Q: What surface does this nanobody cover on its target, a NifU family protein from Erysipelotrichaceae?

A: A mostly helical face, where hydrophobic side chains lie alongside charged ones, many of them acidic.

Q: Here are the sequences, each numbered sequentially rather than by an antibody scheme.

Target: MNEKKVEKVLDKIRPYIQRDGGDVTLDHLQDDIAYVRFHGACVGCMSLDATFYGGIRDLLLEELPQLRDVRIISDNMY

Starting nanobody: QVQLQESGGGLVQAGGSLRLSCAASGSISHILNMGWYRQAPGKQREFVAISLGDLLSYAGSVKGRFTISRDNAKNTVYLQMNSLEPEDTAVYYCNVYVNRRGYWGQGTQVTVSA

Modelled complex:
């Protein structure tokens, strides 16, 4: 699995995250696990619903079946 | 405030079809994603399908049988379920992320008899 494939899928979801005042980036790949970071005051200031994060994780795993897992890293506000 | 109304569940024989609907109403300014989950007795809730804009994704167990769709003018998400199997028996939950908050429907029972 390479980072460019993960970035292609993230590019499809990123505009929707940005409309909510946030952003999403690939932090790194390790052992076919994608570590994905969410950014932004709205994302960090409002408790994101665990279902929202789970939904994004499930989507990424279905679109990128070579991944073993997707792990979500929430950015701290400071 | 956002309200969700689910409909379309029921009893069906194996091989049959059902269409679930979930309509969001109230003060809706921004819908991010809409999706479906299900929970069978004694099991954890599991992912079924999600729509994030025009990006659609499905759990492997339902690919080719279920189709998620949206009517953005009505703020409604659908799940067309074809070729139903007894293993699809569960309470199906609509989930939406709208106005930067997650909402769940109350659930609708789908029962597939052999």
């Amino acid at each position: 699995m390479n980072e460019k494939k993960v970035e292609k899928v993230l590019d499809k979801i990123r505009p929707y995250i940005q409309r909510d005042g946030g952003d999403v980036t690939l932090d790194h790949l390790q052992d076919d696990i994608a570590y994905v970071r969410f950014h932004g005051a709205c994302v960090g200031c409002m408790s994101l619903d665990a279902t929202f994060y789970g939904g994004i994780r499930d989507l990424l795993l279905e679109e990128l079946p070579q991944l073993r897992d997707v792990r979500i890293i929430s950015d701290n506000m400071y | 405030q956002v309200q969700l109304q689910e409909s379309g569940g029921g009893l069906v024989q194996a091989g049959g079809s059902l269409r679930l609907s979930c309509a969001a109403s109230g003060s809706i300014s921004h819908i991010l994603n809409m999706g479906w989950y299900r929970q069978a007795p004694g099991k954890q809730r599991e992912f079924v399908a999600i729509s994030l804009g025009d990006l659609l994704s499905y759990a492997g167990s339902v690919k080719g049988r279920f189709t998620i769709s949206r009517d953005n003018a009505k703020n409604t998400v659908y799940l067309q379920m074809n070729s139903l199997e007894p293993e699809d028996t569960a309470v199906y939950y609509c989930n939406v992320y709208v106005n930067r908050r997650g909402y769940w429907g109350q659930g609708t029972q789908v029962t597939v008899s052999a």

How are mutations judged?

A: Structures and binding effects alike come from computer predictions of the interface, not from measurement. Each round mutates the template, the best binder so far, and is compared with it.

Q: What happens with Tyr58 to His, in CDR2?

A: Tyr58 only grazes target Glu62. Predicted affinity rises, and His58 enters the template. It is equally peripheral, but binder His30, Asn33 and Tyr37 gain contacts, so the benefit may be indirect.

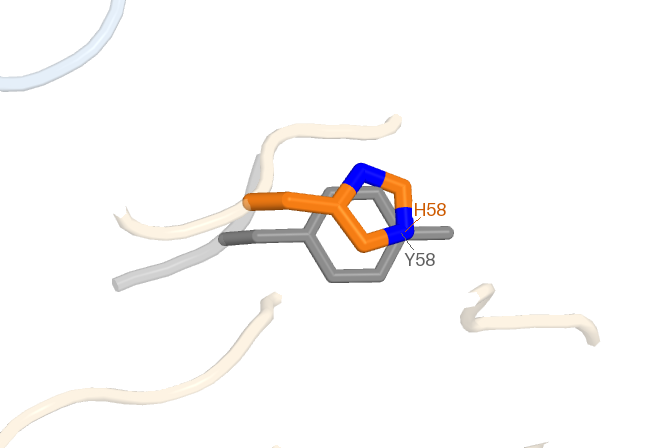
Tyr58 to His, with old side chain gray and new orange; target residues, blue in close-ups, are too distant to appear. Each close-up shows one of several predicted models, with close polar atoms joined by dashes; some don't hold up in repeat predictions, and the text doesn't count them.

Q: And Val98 to Ala, in CDR3?

A: Val98 makes no lasting target contact. The calculation is indifferent, so the template stays. Ala98 also sits clear of the target, probably explaining the tolerance despite shifting contacts elsewhere.

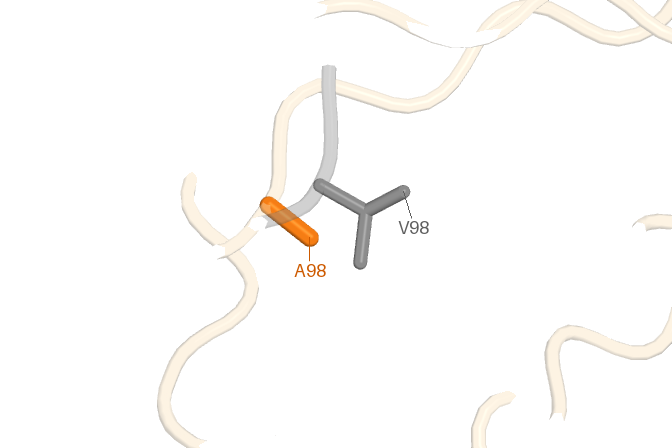
Val98 to Ala, with no target residue near enough to draw.

Q: What about Leu56 to Phe with Ser57 to Leu?

A: In CDR2, Leu56 brushes target Glu63, while Ser57 hydrogen-bonds to it. The calculation strongly disfavors the pair and finds no reliable pose. Losing the hydroxyl may matter, though the mutations cannot be separated.

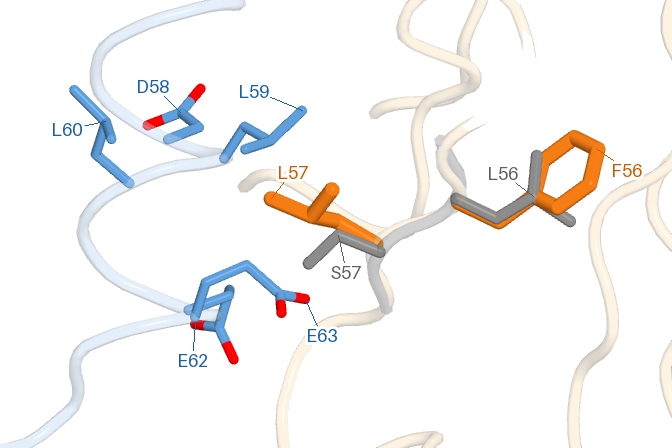
Leu56 to Phe and Ser57 to Leu, overlaid on the template's pose near target Leu59, Glu62 and Glu63.

Q: How does Leu52 to His fare?

A: This CDR2 leucine rests against target Ile13, Tyr16 and Ile56. Predicted binding is far weaker. The variant cannot be placed confidently, but polar histidine plausibly suits this greasy patch poorly.

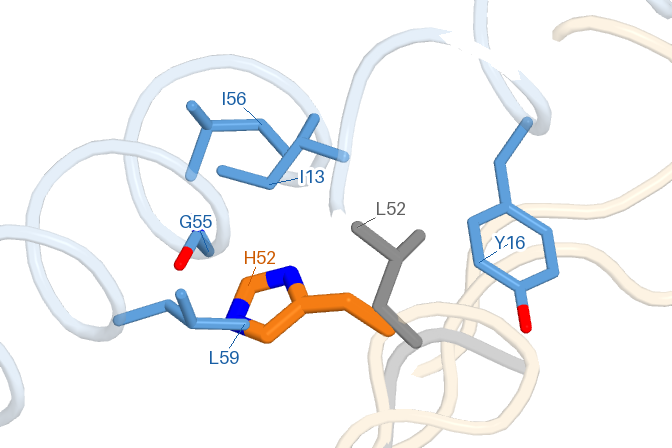
Leu52 to His, overlaid on the template's pose near target Ile13, Tyr16 and Ile56.

Q: And Ala59 to Ile with Tyr97 to Trp?

A: Ala59 in CDR2 skims target Glu62; Tyr97 in CDR3 lies against target Met46, Asp49 and Phe52. Predicted affinity falls. Both replacements add bulk, but without a dependable pose, crowding is only a guess.

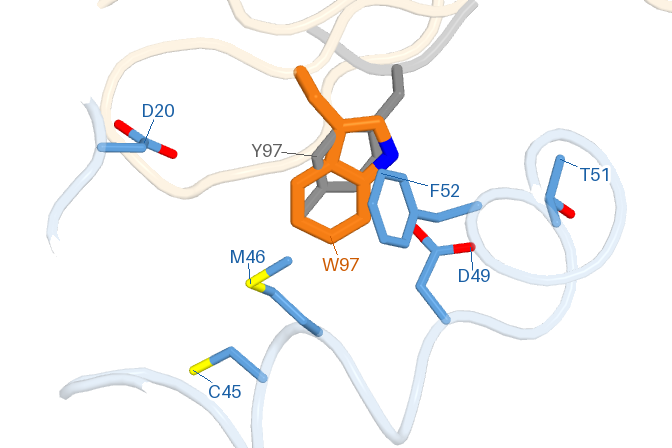
Tyr97 to Trp, near target Met46, Asp49 and Phe52.

Q: What comes of Leu55 to Met with Gly102 to His?

A: Leu55 in CDR2 touches target Lys12, Ile13 and Leu59, and the backbone of Gly102 in CDR3 hydrogen-bonds to target Asp49. The modelled interface deteriorates sharply, leaving the pose uncertain. Giving glycine a side chain might disturb that bond, or methionine might fit less well.

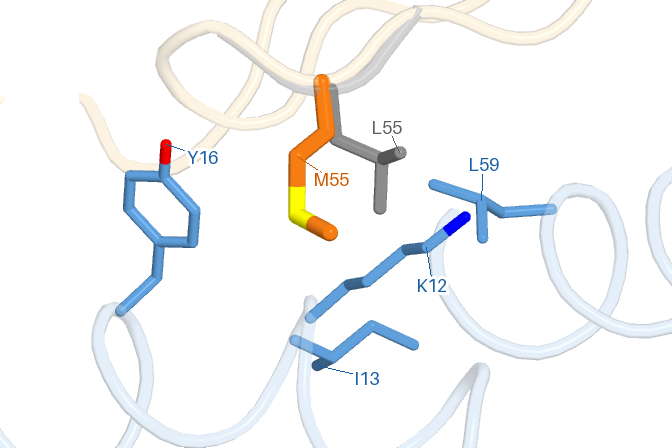
Leu55 to Met, overlaid on the template's pose near target Lys12, Ile13 and Leu59.

Q: And His58 to Tyr with Arg100 to Gly?

A: His58 scarcely reaches target Glu62, while Arg100 in CDR3 hydrogen-bonds to the backbone of target Asp20. The pair is disfavored by the calculation, with no trustworthy pose. Undoing the first round probably contributes, as may losing arginine's bond.

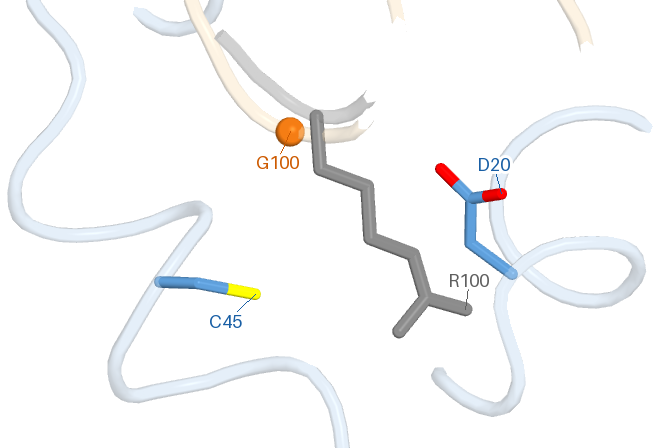
Arg100 to Gly, overlaid on the template's pose near target Asp20 and Cys45.

Q: What about Leu52 to Phe with Ser57 to Asn?

A: Leu52 meets target Ile13, Tyr16 and Ile56, and Ser57 bonds to target Glu63. Predicted binding is much weaker, so the template still carries only His58. No clear pose emerges; perhaps phenylalanine is too bulky, or asparagine cannot stand in for the hydroxyl.

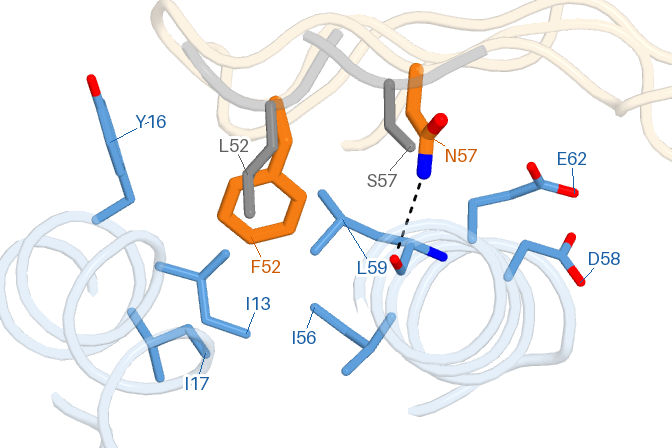
Leu52 to Phe and Ser57 to Asn, near target Ile13, Tyr16, Leu59 and Glu62.

Q: And Ser57 to Thr with Arg100 to Tyr?

A: The old residues bond to target Glu63 and the target Asp20 backbone, respectively. The modelled interface improves, and both mutations join the template. Thr57 keeps its bond and adds packing against target Leu59 and Glu62, plausibly through its extra methyl. Tyr100 trades arginine's bond for contact with target Met46. Either could supply the gain.

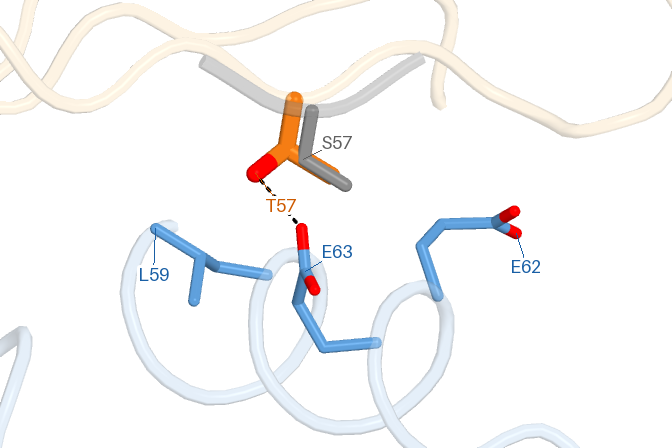
Ser57 to Thr, beside target Leu59, Glu62 and Glu63.

Q: How about Tyr97 to Trp with Tyr100 to Arg?

A: Both tyrosines touch target Met46, and Tyr97 also meets target Asp49 and Phe52. Predicted affinity falls steeply. Arg100 regains target Asp20, but neither new residue reaches the methionine, and binder Asn33 loses its bonds to the target backbone. Tryptophan features in a second setback, suggesting a poor fit without isolating it.

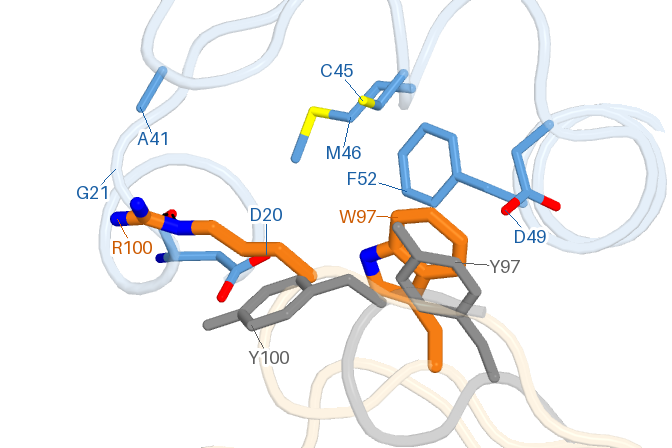
Tyr97 to Trp and Tyr100 to Arg, near target Asp20, Met46, Asp49 and Phe52.

Q: And Gly53 to Leu with Leu55 to Val?

A: In CDR2, Gly53 grazes target Tyr16, and Leu55 contacts target Lys12 and Leu59. The calculation heavily disfavors this round. Leu53 packs against target Tyr16 and Val55 adds target Ile13, yet binder Asp54 loses its backbone bond to that tyrosine. The loop's shape may matter more than extra contact.

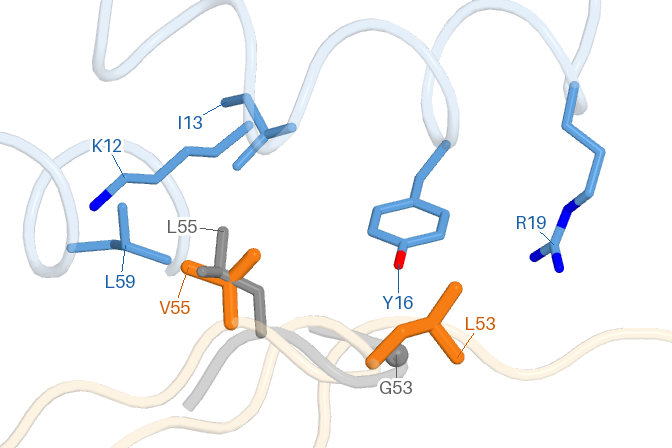
Gly53 to Leu and Leu55 to Val, near target Lys12, Ile13, Tyr16 and Leu59.

Q: What about His30 to Tyr with Asn33 to Phe, in CDR1?

A: His30 hydrogen-bonds to target Asp20, and Asn33 to the backbone of target Thr51 and Phe52. Predicted binding is stronger, and the template takes both. Tyr30 bonds to the backbone of target Tyr16, while Phe33 spreads over target Thr51, Phe52, Gly55 and Ile56. Covering that largely nonpolar surface may outweigh the lost bonds, though neither mutation is tested alone.

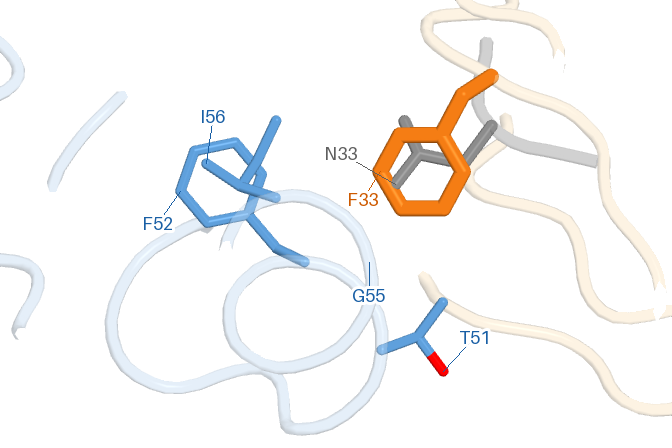
Asn33 to Phe, beside target Thr51, Phe52, Gly55 and Ile56.

Q: And Asn99 to Asp with Tyr100 to His?

A: Asn99 in CDR3 has no stable partner; Tyr100 now bonds to target Asp20 and touches target Cys42 and Met46. The calculation favors the pair, and both are kept. His100 bonds to both backbone and side chain of target Asp20, possibly a better polar match. Asp99 stays unengaged, so contacts cannot explain any part it plays.

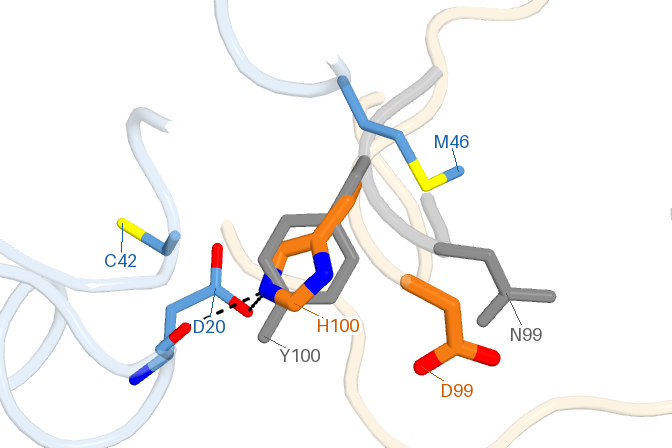
Asn99 to Asp and Tyr100 to His, with target Asp20, Cys42 and Met46.

Q: What follows from Tyr30 to Leu with Asn95 to Ile?

A: Tyr30 bonds to target Tyr16 and leans on target Arg19 and Asp20; Asn95 in CDR3 brushes target Thr51. Predicted affinity holds about level, and the template stands. Leu30 retains only the arginine contact, while Ile95 packs against target Thr51 and binder Trp104 bonds to it. Gains and losses may cancel.

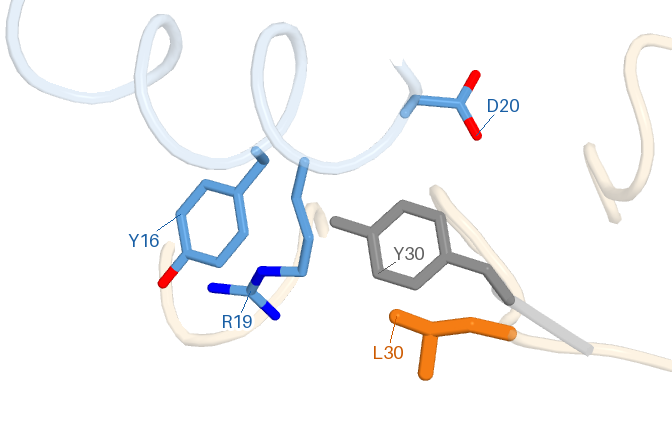
Tyr30 to Leu, near target Tyr16, Arg19 and Asp20.

Q: And Asn95 to Thr with Val98 to Ala?

A: Asn95 just reaches target Thr51, and Val98 has no regular contact. Predicted affinity rises, so both enter the template. Neither new residue touches more, though binder Trp104 gains a bond to target Thr51. That bond also appears in the previous round, so the contacts leave the reason unclear.

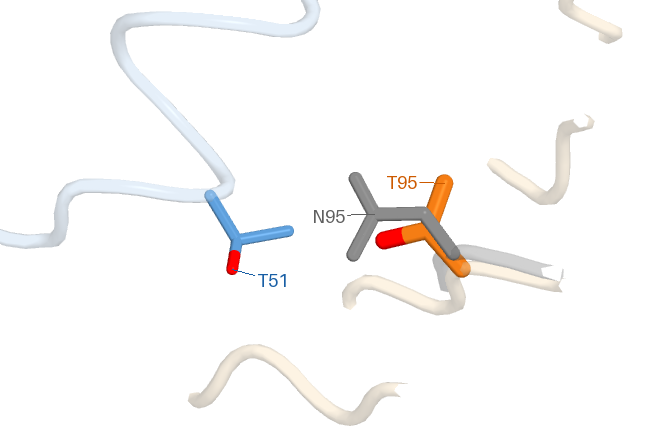
Asn95 to Thr, beside target Thr51.

Q: What about Phe33 to Met with Thr57 to Met?

A: Phe33 covers target Thr51, Phe52, Gly55 and Ile56; Thr57 touches target Leu59 and Glu62 and bonds to target Glu63. The modelled interface deteriorates greatly. Met33 misses target Ile56, Met57 lacks the hydrogen bond, and binder Tyr30 and Asp54 lose bonds to target Tyr16. Flexible chains seem poor substitutes for the ring, the hydroxyl or both.

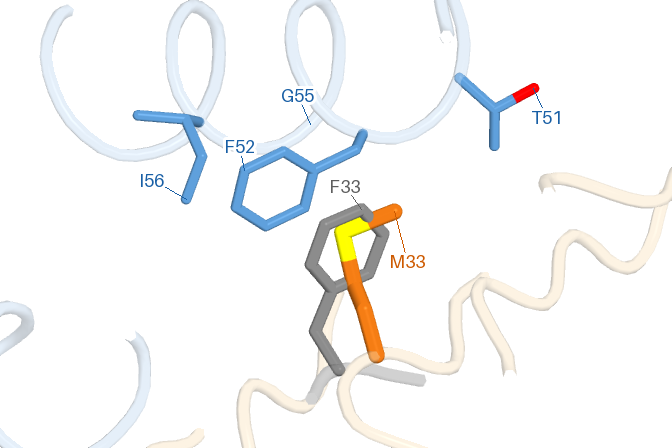
Phe33 to Met, beside target Thr51, Phe52, Gly55 and Ile56.

Q: Which design is best overall?

A: The one carrying Tyr30, Phe33, Thr57, His58, Thr95, Ala98, Asp99 and His100, whose predicted binding is far stronger than the starting nanobody's.

Final sequence: QVQLQESGGGLVQAGGSLRLSCAASGSISYILFMGWYRQAPGKQREFVAISLGDLLTHAGSVKGRFTISRDNAKNTVYLQMNSLEPEDTAVYYCTVYADHRGYWGQGTQVTVSA

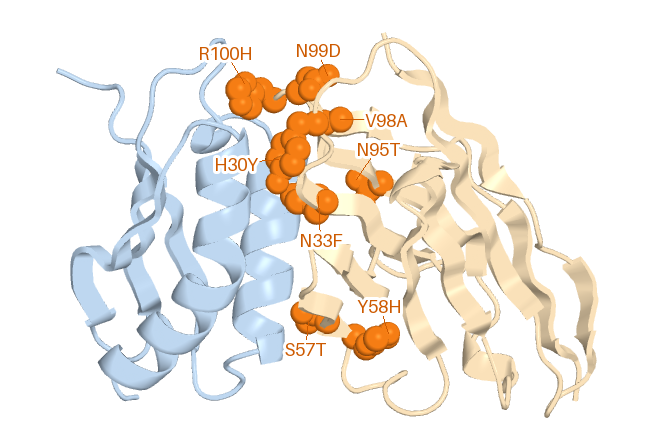
The final complex, target pale blue and binder pale orange, with mutated side chains as orange spheres.

Q: So what does this target want from a binder?

A: The predictions favor a hydrophobic center: binder Leu32, Phe33 and Tyr97 around target Phe52, and binder Ile50, Leu52 and Leu55 around target Leu59. Nearby they favor hydrogen bonds, from a small hydroxyl-bearing residue at binder position 57 to target Glu63, from His100 to target Asp20, and from Tyr30 and Asp54 to target Tyr16. The binder's framework helps too, with Tyr37 and Phe47 on target Asp58 and Trp104 on target Thr51.

The clearest thing to avoid is histidine in place of binder Leu52. Judging only from paired mutations, the predictions also disfavor phenylalanine there, tryptophan at binder position 97, losing the hydroxyl at 57, and replacing binder Gly53, Leu55 or Gly102.